Side-chain swaps in a nanobody directed at a bacterial PDZ domain

Target, a PDZ domain-containing protein from Ideonella sakaiensis: MGVDTGLLVAQASGPAAAAGISQGDVLLSINGAPAGNIDEVRAAVAKADKTVAVLIWRDGNKIFVPVRLG

Starting nanobody, numbered sequentially along the chain: QVQLVESGGGLVQAGGSLRLSCAASGNISNIHVVGWYRQTPGSQRELVATIRGRNGNLAGNTNYVDSVKGRFTISGDNAKNTVYLQMSSLKPEDTAVYYCNLLDKLSGTNVIKSYWGQGTQVTVSS

Backbone model:
Amino acid sequence: MGVDTGLLVAQASGPAAAAGISQGDVLLSINGAPAGNIDEVRAAVAKADKTVAVLIWRDGNKIFVPVRLG
Amino acid sequence: QVQLVESGGGLVQAGGSLRLSCAASGNISNIHVVGWYRQTPGSQRELVATIRGRNGNLAGNTNYVDSVKGRFTISGDNAKNTVYLQMSSLKPEDTAVYYCNLLDKLSGTNVIKSYWGQGTQVTVSS
């Protein structure tokens, strides 16, 4: 099987923290788009309206977290 | 490139014990988490246990799925880049292919790369 790529959450604040995302989580995708680097994250957030579906990896599990931007 | 090789599987009677090994090799930067998962035919892989990296060592927090708590122990040997799963009091429902997963944090970045081994079969007979 191939290699999955993600982005380690070093600190969580604002909408992400309010949604329950915390330090140590690994960000995998935003609205189904890969989130393997900061530029991809920024691009996905820029396209979004009020809410994004964030997929994270936490304690061995993949978890969808709805994050309200506005 | 990181390669994971699982070993230690086999056939064992219920109540018996096995020790699985996951040997990691290649260009490992900083291990974030290593986990053991298992899969039966027709099902998704399910979590068994994880161990976090801490200060360059496999000595951080461990986590277990309820069905194996008290029977399985995950541990690491940093000198060998190897993670173990000690399986005791084995039950037929523990029969599965066991996979190792390693999350490596690339140096100088927050990028995580995830790697999987090819699996080792554990069969527990009644």
């Amino acid at each position: 099987m191939g290699v999955d790529t993600g982005l380690l959450v070093a600190q969580a604040s604002g909408p992400a923290a309010a949604a329950g995302i915390s330090q140590g989580d690994v960000l995998l995708s935003i609205n189904g788009a890969p989130a393997g680097n900061i530029d991809e994250v920024r691009a996905a957030v820029a396209k979004a309206d009020k809410t994004v579906a964030v997929l994270i990896w936490r304690d061995g599990n993949k978890i969808f977290v709805p994050v309200r931007l506005g | 490139q990181v390669q994971l090789v699982e070993s230690g599987g086999g056939l064992v009677q219920a109540g018996g014990s096995l020790r699985l090994s996951c040997a990691a090799s290649g260009n490992i930067s900083n291990i974030h988490v290593v986990g053991w998962y298992r899969q039966t035919p027709g099902s998704q892989r399910e979590l068994v246990a994880t161990i976090r990296g801490r200060n360059g060592n496999l000595a951080g927090n461990t986590n277990y799925v309820d069905s194996v708590k008290g029977r399985f122990t995950i541990s690491g040997d940093n000198a060998k880049n190897t993670v173990y799963l000690q399986m005791s009091s084995l039950k037929p429902e523990d029969t599965a292919v066991y996979y190792c997963n390693l999350l490596d944090k690339l140096s100088g970045t927050n990028v995580i790369k995830s790697y999987w081994g090819q699996g080792t079969q554990v069969t527990v007979s009644s």

The site spanned target residues V3 to L8, G24, V26, and W57 with the D59–G60 loop. Binder CDR3 ran alongside the first stretch, with S114, I112 and N110 forming backbone hydrogen bonds to target D4, G6 and L8. Binder H32 met target L8 and G24, binder L103 lay against target W57, and binder Y37, L47 and R52 engaged the loop. All structures and binding effects described here were computed, and none was measured. Each variant carried swaps in the binder and was compared with the template, the best design up to that point.

V111L/K113R, both in CDR3, was expected to weaken binding. Binder V111 had only grazed the target, whereas leucine rested on target L7. Arginine kept the lysine's contacts with target V3 and T5 but lost its hydrogen bond to T5. The two effects could not be separated.

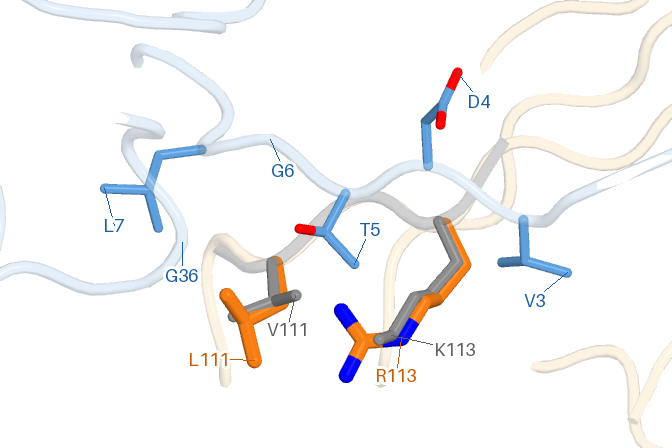
V111L/K113R near target V3, T5 and L7, with old side chains gray, new ones orange and target residues blue. The close-ups each come from a single predicted structure, whose polar contacts are dashed; the description keeps to bonds found in a majority of the models.

I112L was classed as affinity-reducing in the prediction. The isoleucine had nestled against target G6, L8 and V26, and the variant could not be placed reliably. Leucine is equally hydrophobic but lacks the β-branching that suits an extended strand, so shape probably mattered.

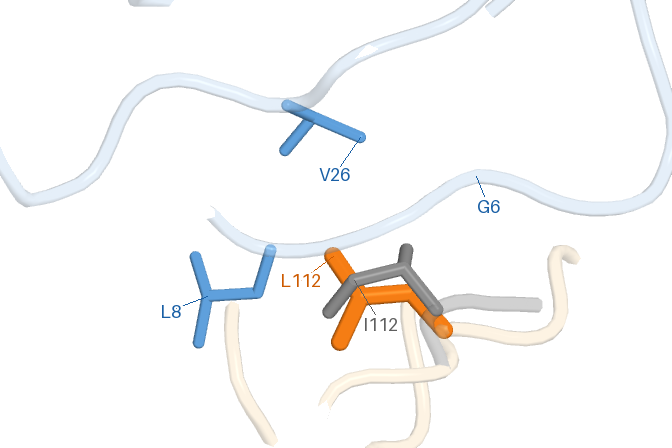
I112L beside target G6, L8 and V26.

With N101M/K113L, predicted affinity fell sharply. Binder N101, in CDR3, had made no consistent target contact, while leucine at 113 could not hydrogen-bond to target T5 as lysine had. No dependable binding mode emerged to show which swap was responsible.

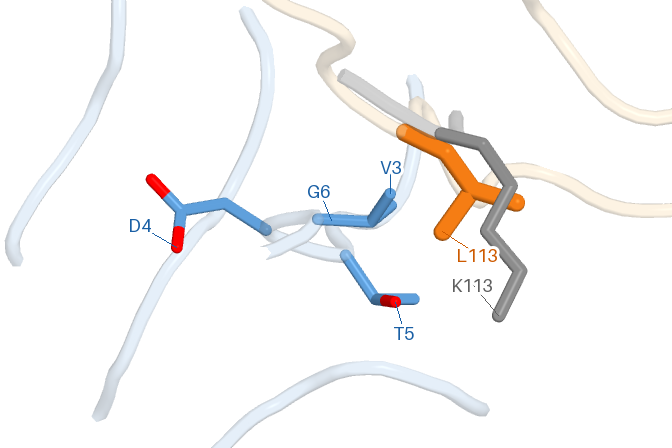
K113L superposed on the template's pose, near target V3 to G6.

The CDR3 swaps L103Y/V111L brought a large decline in modelled binding. Binder L103 had lain against target W57, where a bulkier, more polar tyrosine may have fitted poorly. The variant's placement was uncertain, however, and V111L could have contributed.

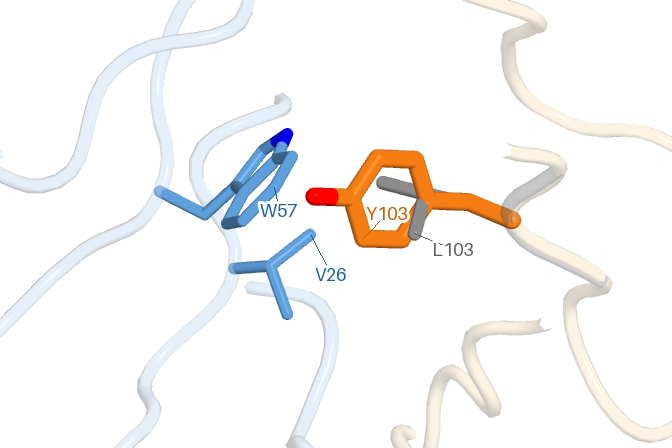
L103Y superposed on the template's pose, near target V26 and W57.

I112W was expected to weaken binding greatly, and it yielded no trustworthy complex. The indole was probably too large for the space that isoleucine filled beside target G6, L8 and V26.

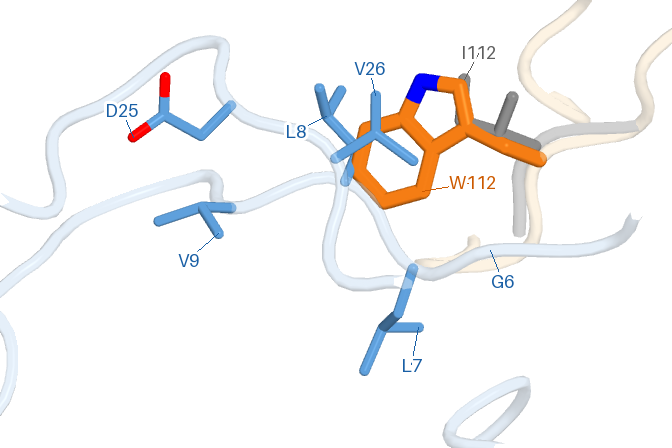
I112W superposed on the template's pose, near target G6, L8 and V26.

The prediction for N110W/S114H was reduced affinity. The original residues flanked the paired CDR3 strand, bonding through their backbones to target L8 and D4. Two larger rings may have disturbed that pairing, although the model was too uncertain to show it.

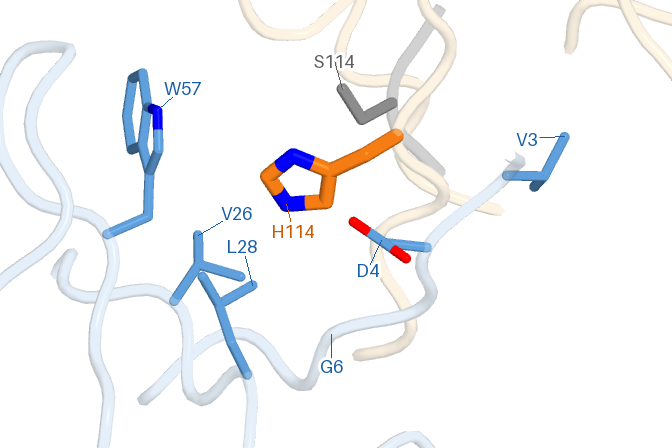
S114H near target D4, V26 and W57.

With R52Y, in CDR2, predicted affinity rose sharply. The arginine's salt bridge to target D59 gave way to a hydrogen bond from tyrosine. A rigid aromatic side chain may have suited the neighborhood of target W57 better than a flexible cation while still satisfying the carboxylate. This variant became the template.

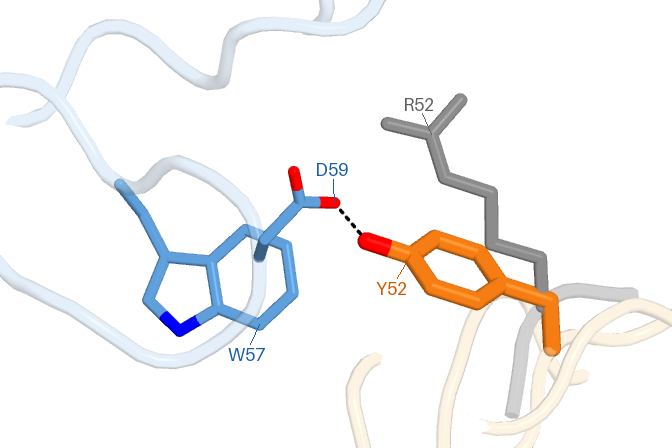
R52Y beside target W57 and D59.

L103S/Y115S produced a large decline in modelled binding and left the binding mode unresolved. These CDR3 residues had covered target W57 and V3, respectively. Small, polar serines would bury little of either, which plausibly explained the result.

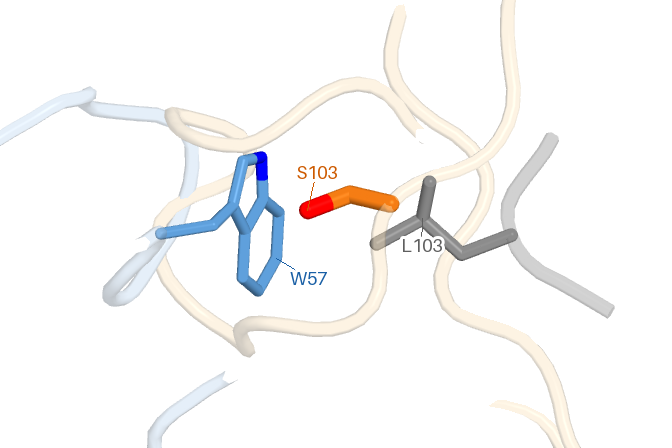
L103S superposed on the template's pose, near target W57.

V111S/I112L was expected to weaken binding markedly. Serine gained a hydrogen bond to the backbone of target G36, leucine preserved the isoleucine's contacts, and binder W116 reached target M1. Binder K113, however, lost both its packing and its hydrogen bond with target T5. Removing two adjacent β-branched residues may have loosened the strand, but the contacts did not establish this.

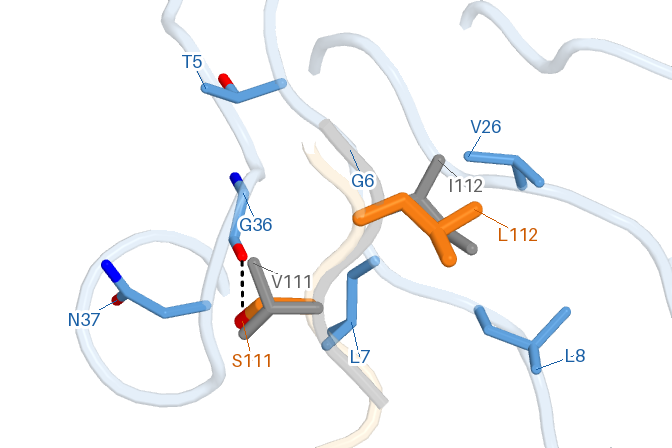
V111S/I112L near target T5 to L8, V26 and G36.

V111E was classed as strongly affinity-reducing in the prediction. Glutamate reached target N37 and binder I112 settled against target G6, while binder K113 lost its hydrogen bond to target T5. These modest changes did not account for the size of the effect.

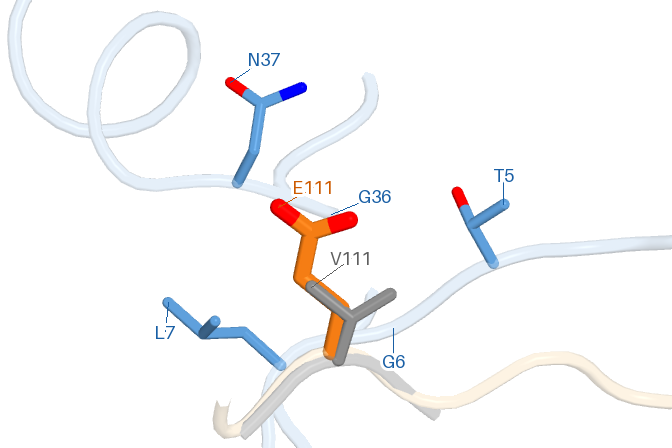
V111E near target T5, L7, G36 and N37.

With T50L/S114V, predicted affinity rose. In CDR2, threonine had scarcely reached target G60, whereas leucine lay against target W57, D59 and G60. Valine at 114 retained the serine's packing and backbone bond with target D4. Fuller burial of the loop and a better strand-forming residue were both plausible causes, and the pair was carried into the template.

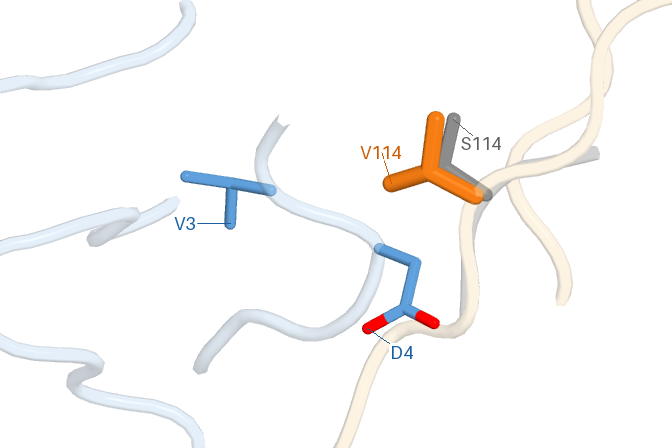
S114V beside target V3 and D4.

I112T/V114I led to a decline in modelled binding. Threonine kept the backbone bond to target G6 but gave up the packing on L8 and V26, while isoleucine at 114 extended to target V26 and W57. Contacts around target W57 to N61 were also redistributed, with both gains and losses. The new packing apparently did not replace a fully hydrophobic side chain at 112.

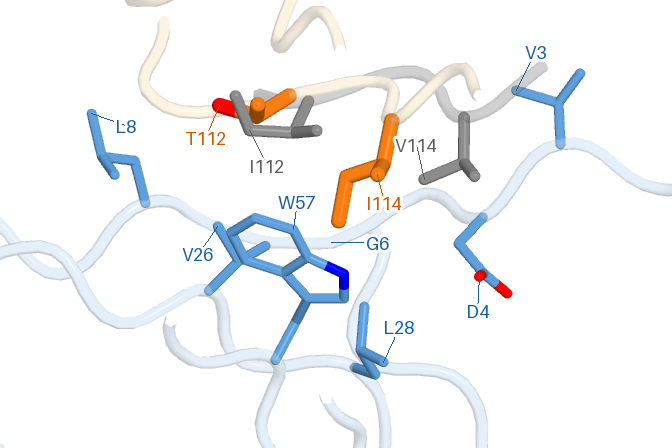
I112T/V114I near target D4, G6, L8, V26 and W57.

I112L/V114S was expected to weaken binding severely. The nanobody shifted on the target, and both positions lost their backbone bonds: leucine now met target G20 and R58, and serine only brushed target I63. Binder Y37 and L50 also let go of target G60. The shift was consistent with a role for β-branched residues in holding the strand in register.

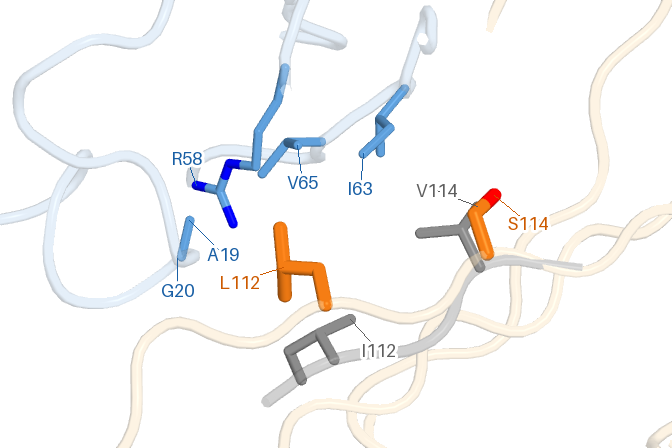
I112L/V114S near target G20, R58 and I63, with the old binder superposed on the new pose.

The prediction for H32Y/V111E was enhanced affinity. In CDR1, the template's histidine had by then contacted only target L8; tyrosine covered both L8 and V26 and hydrogen-bonded to the backbone of target G24. Glutamate again met target N37, and binder K113 again lost its hydrogen bond to target T5. Because V111E alone had fared badly, the tyrosine was the likelier source of the gain, although it was not tested singly and the template had since changed. Both swaps were retained.

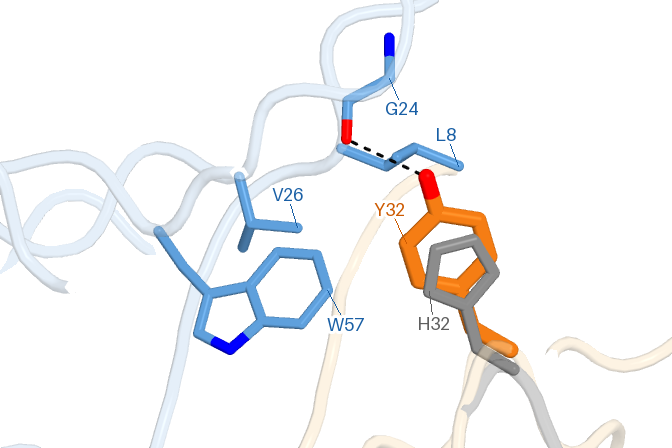
H32Y beside target L8, G24 and V26.

With N110M/V114N, predicted affinity fell steeply, and no reliable complex was obtained. The replaced residues had paired with the backbone of target L8 and D4. Asparagine forms strands less readily than valine, but the effect of methionine remained unknown.

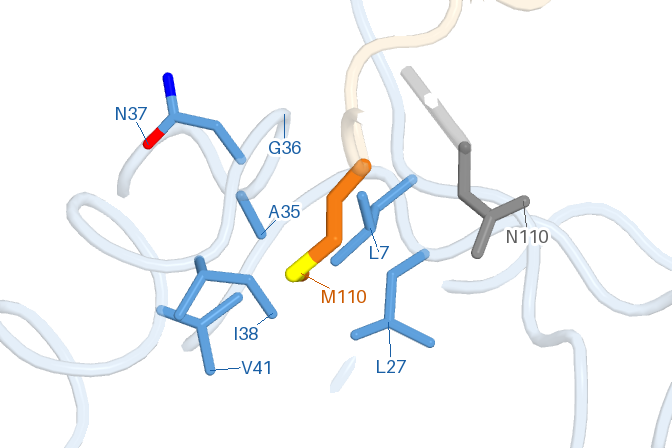
N110M superposed on the template's pose, near target L7, G36 and N37.

Y32N/V114K caused a large decline in modelled binding, again with an uncertain placement. Asparagine was probably too small to span target L8 and V26 as tyrosine had, and lysine replaced a compact, strand-favoring residue opposite target D4. Either swap could have been responsible.

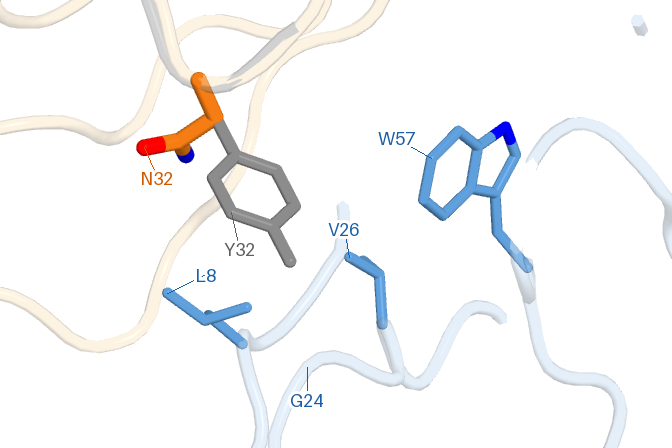
Y32N superposed on the template's pose, near target L8, G24 and V26.

The best design overall carried H32Y/T50L/R52Y/V111E/S114V. It had a confidently modelled interface and was predicted to bind far better than the starting nanobody.

Final sequence: QVQLVESGGGLVQAGGSLRLSCAASGNISNIYVVGWYRQTPGSQRELVALIYGRNGNLAGNTNYVDSVKGRFTISGDNAKNTVYLQMSSLKPEDTAVYYCNLLDKLSGTNEIKVYWGQGTQVTVSS

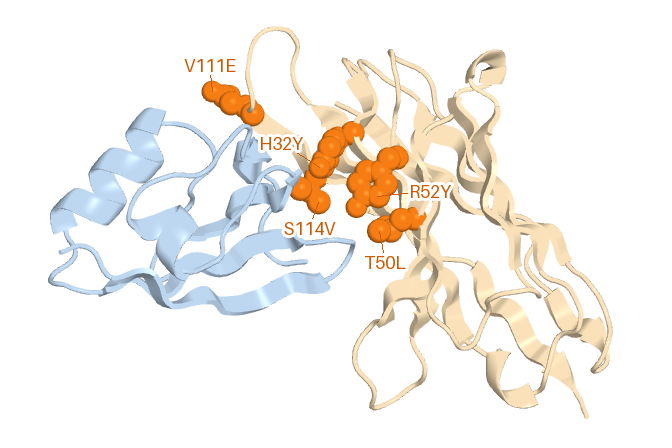
The final complex, with the target pale blue, the binder pale orange and side chains that differ from the start as orange spheres.

For this target, the predictions favored a CDR3 strand paired with target D4, G6 and L8 through binder positions 114, 112 and 110. Isoleucine was preferred at 112, against target L8 and V26, and the best design had valine at 114, asparagine at 110 and lysine at 113. Around this strand, they favored hydrophobic cover combined with a few polar contacts: tyrosine at 32 for target L8, V26 and G24, leucines at 50 and 103 for target W57, and tyrosine rather than arginine at 52 for target W57 and D59. Framework Y37 and L47 held target G60. Of the retained swaps, only R52Y was shown to help the prediction on its own, and glutamate at 111 remained a doubtful choice. The predictions disfavored leucine, tryptophan or threonine at 112, and paired swaps that replaced binder L103, N110 or K113 or put a polar residue at 114.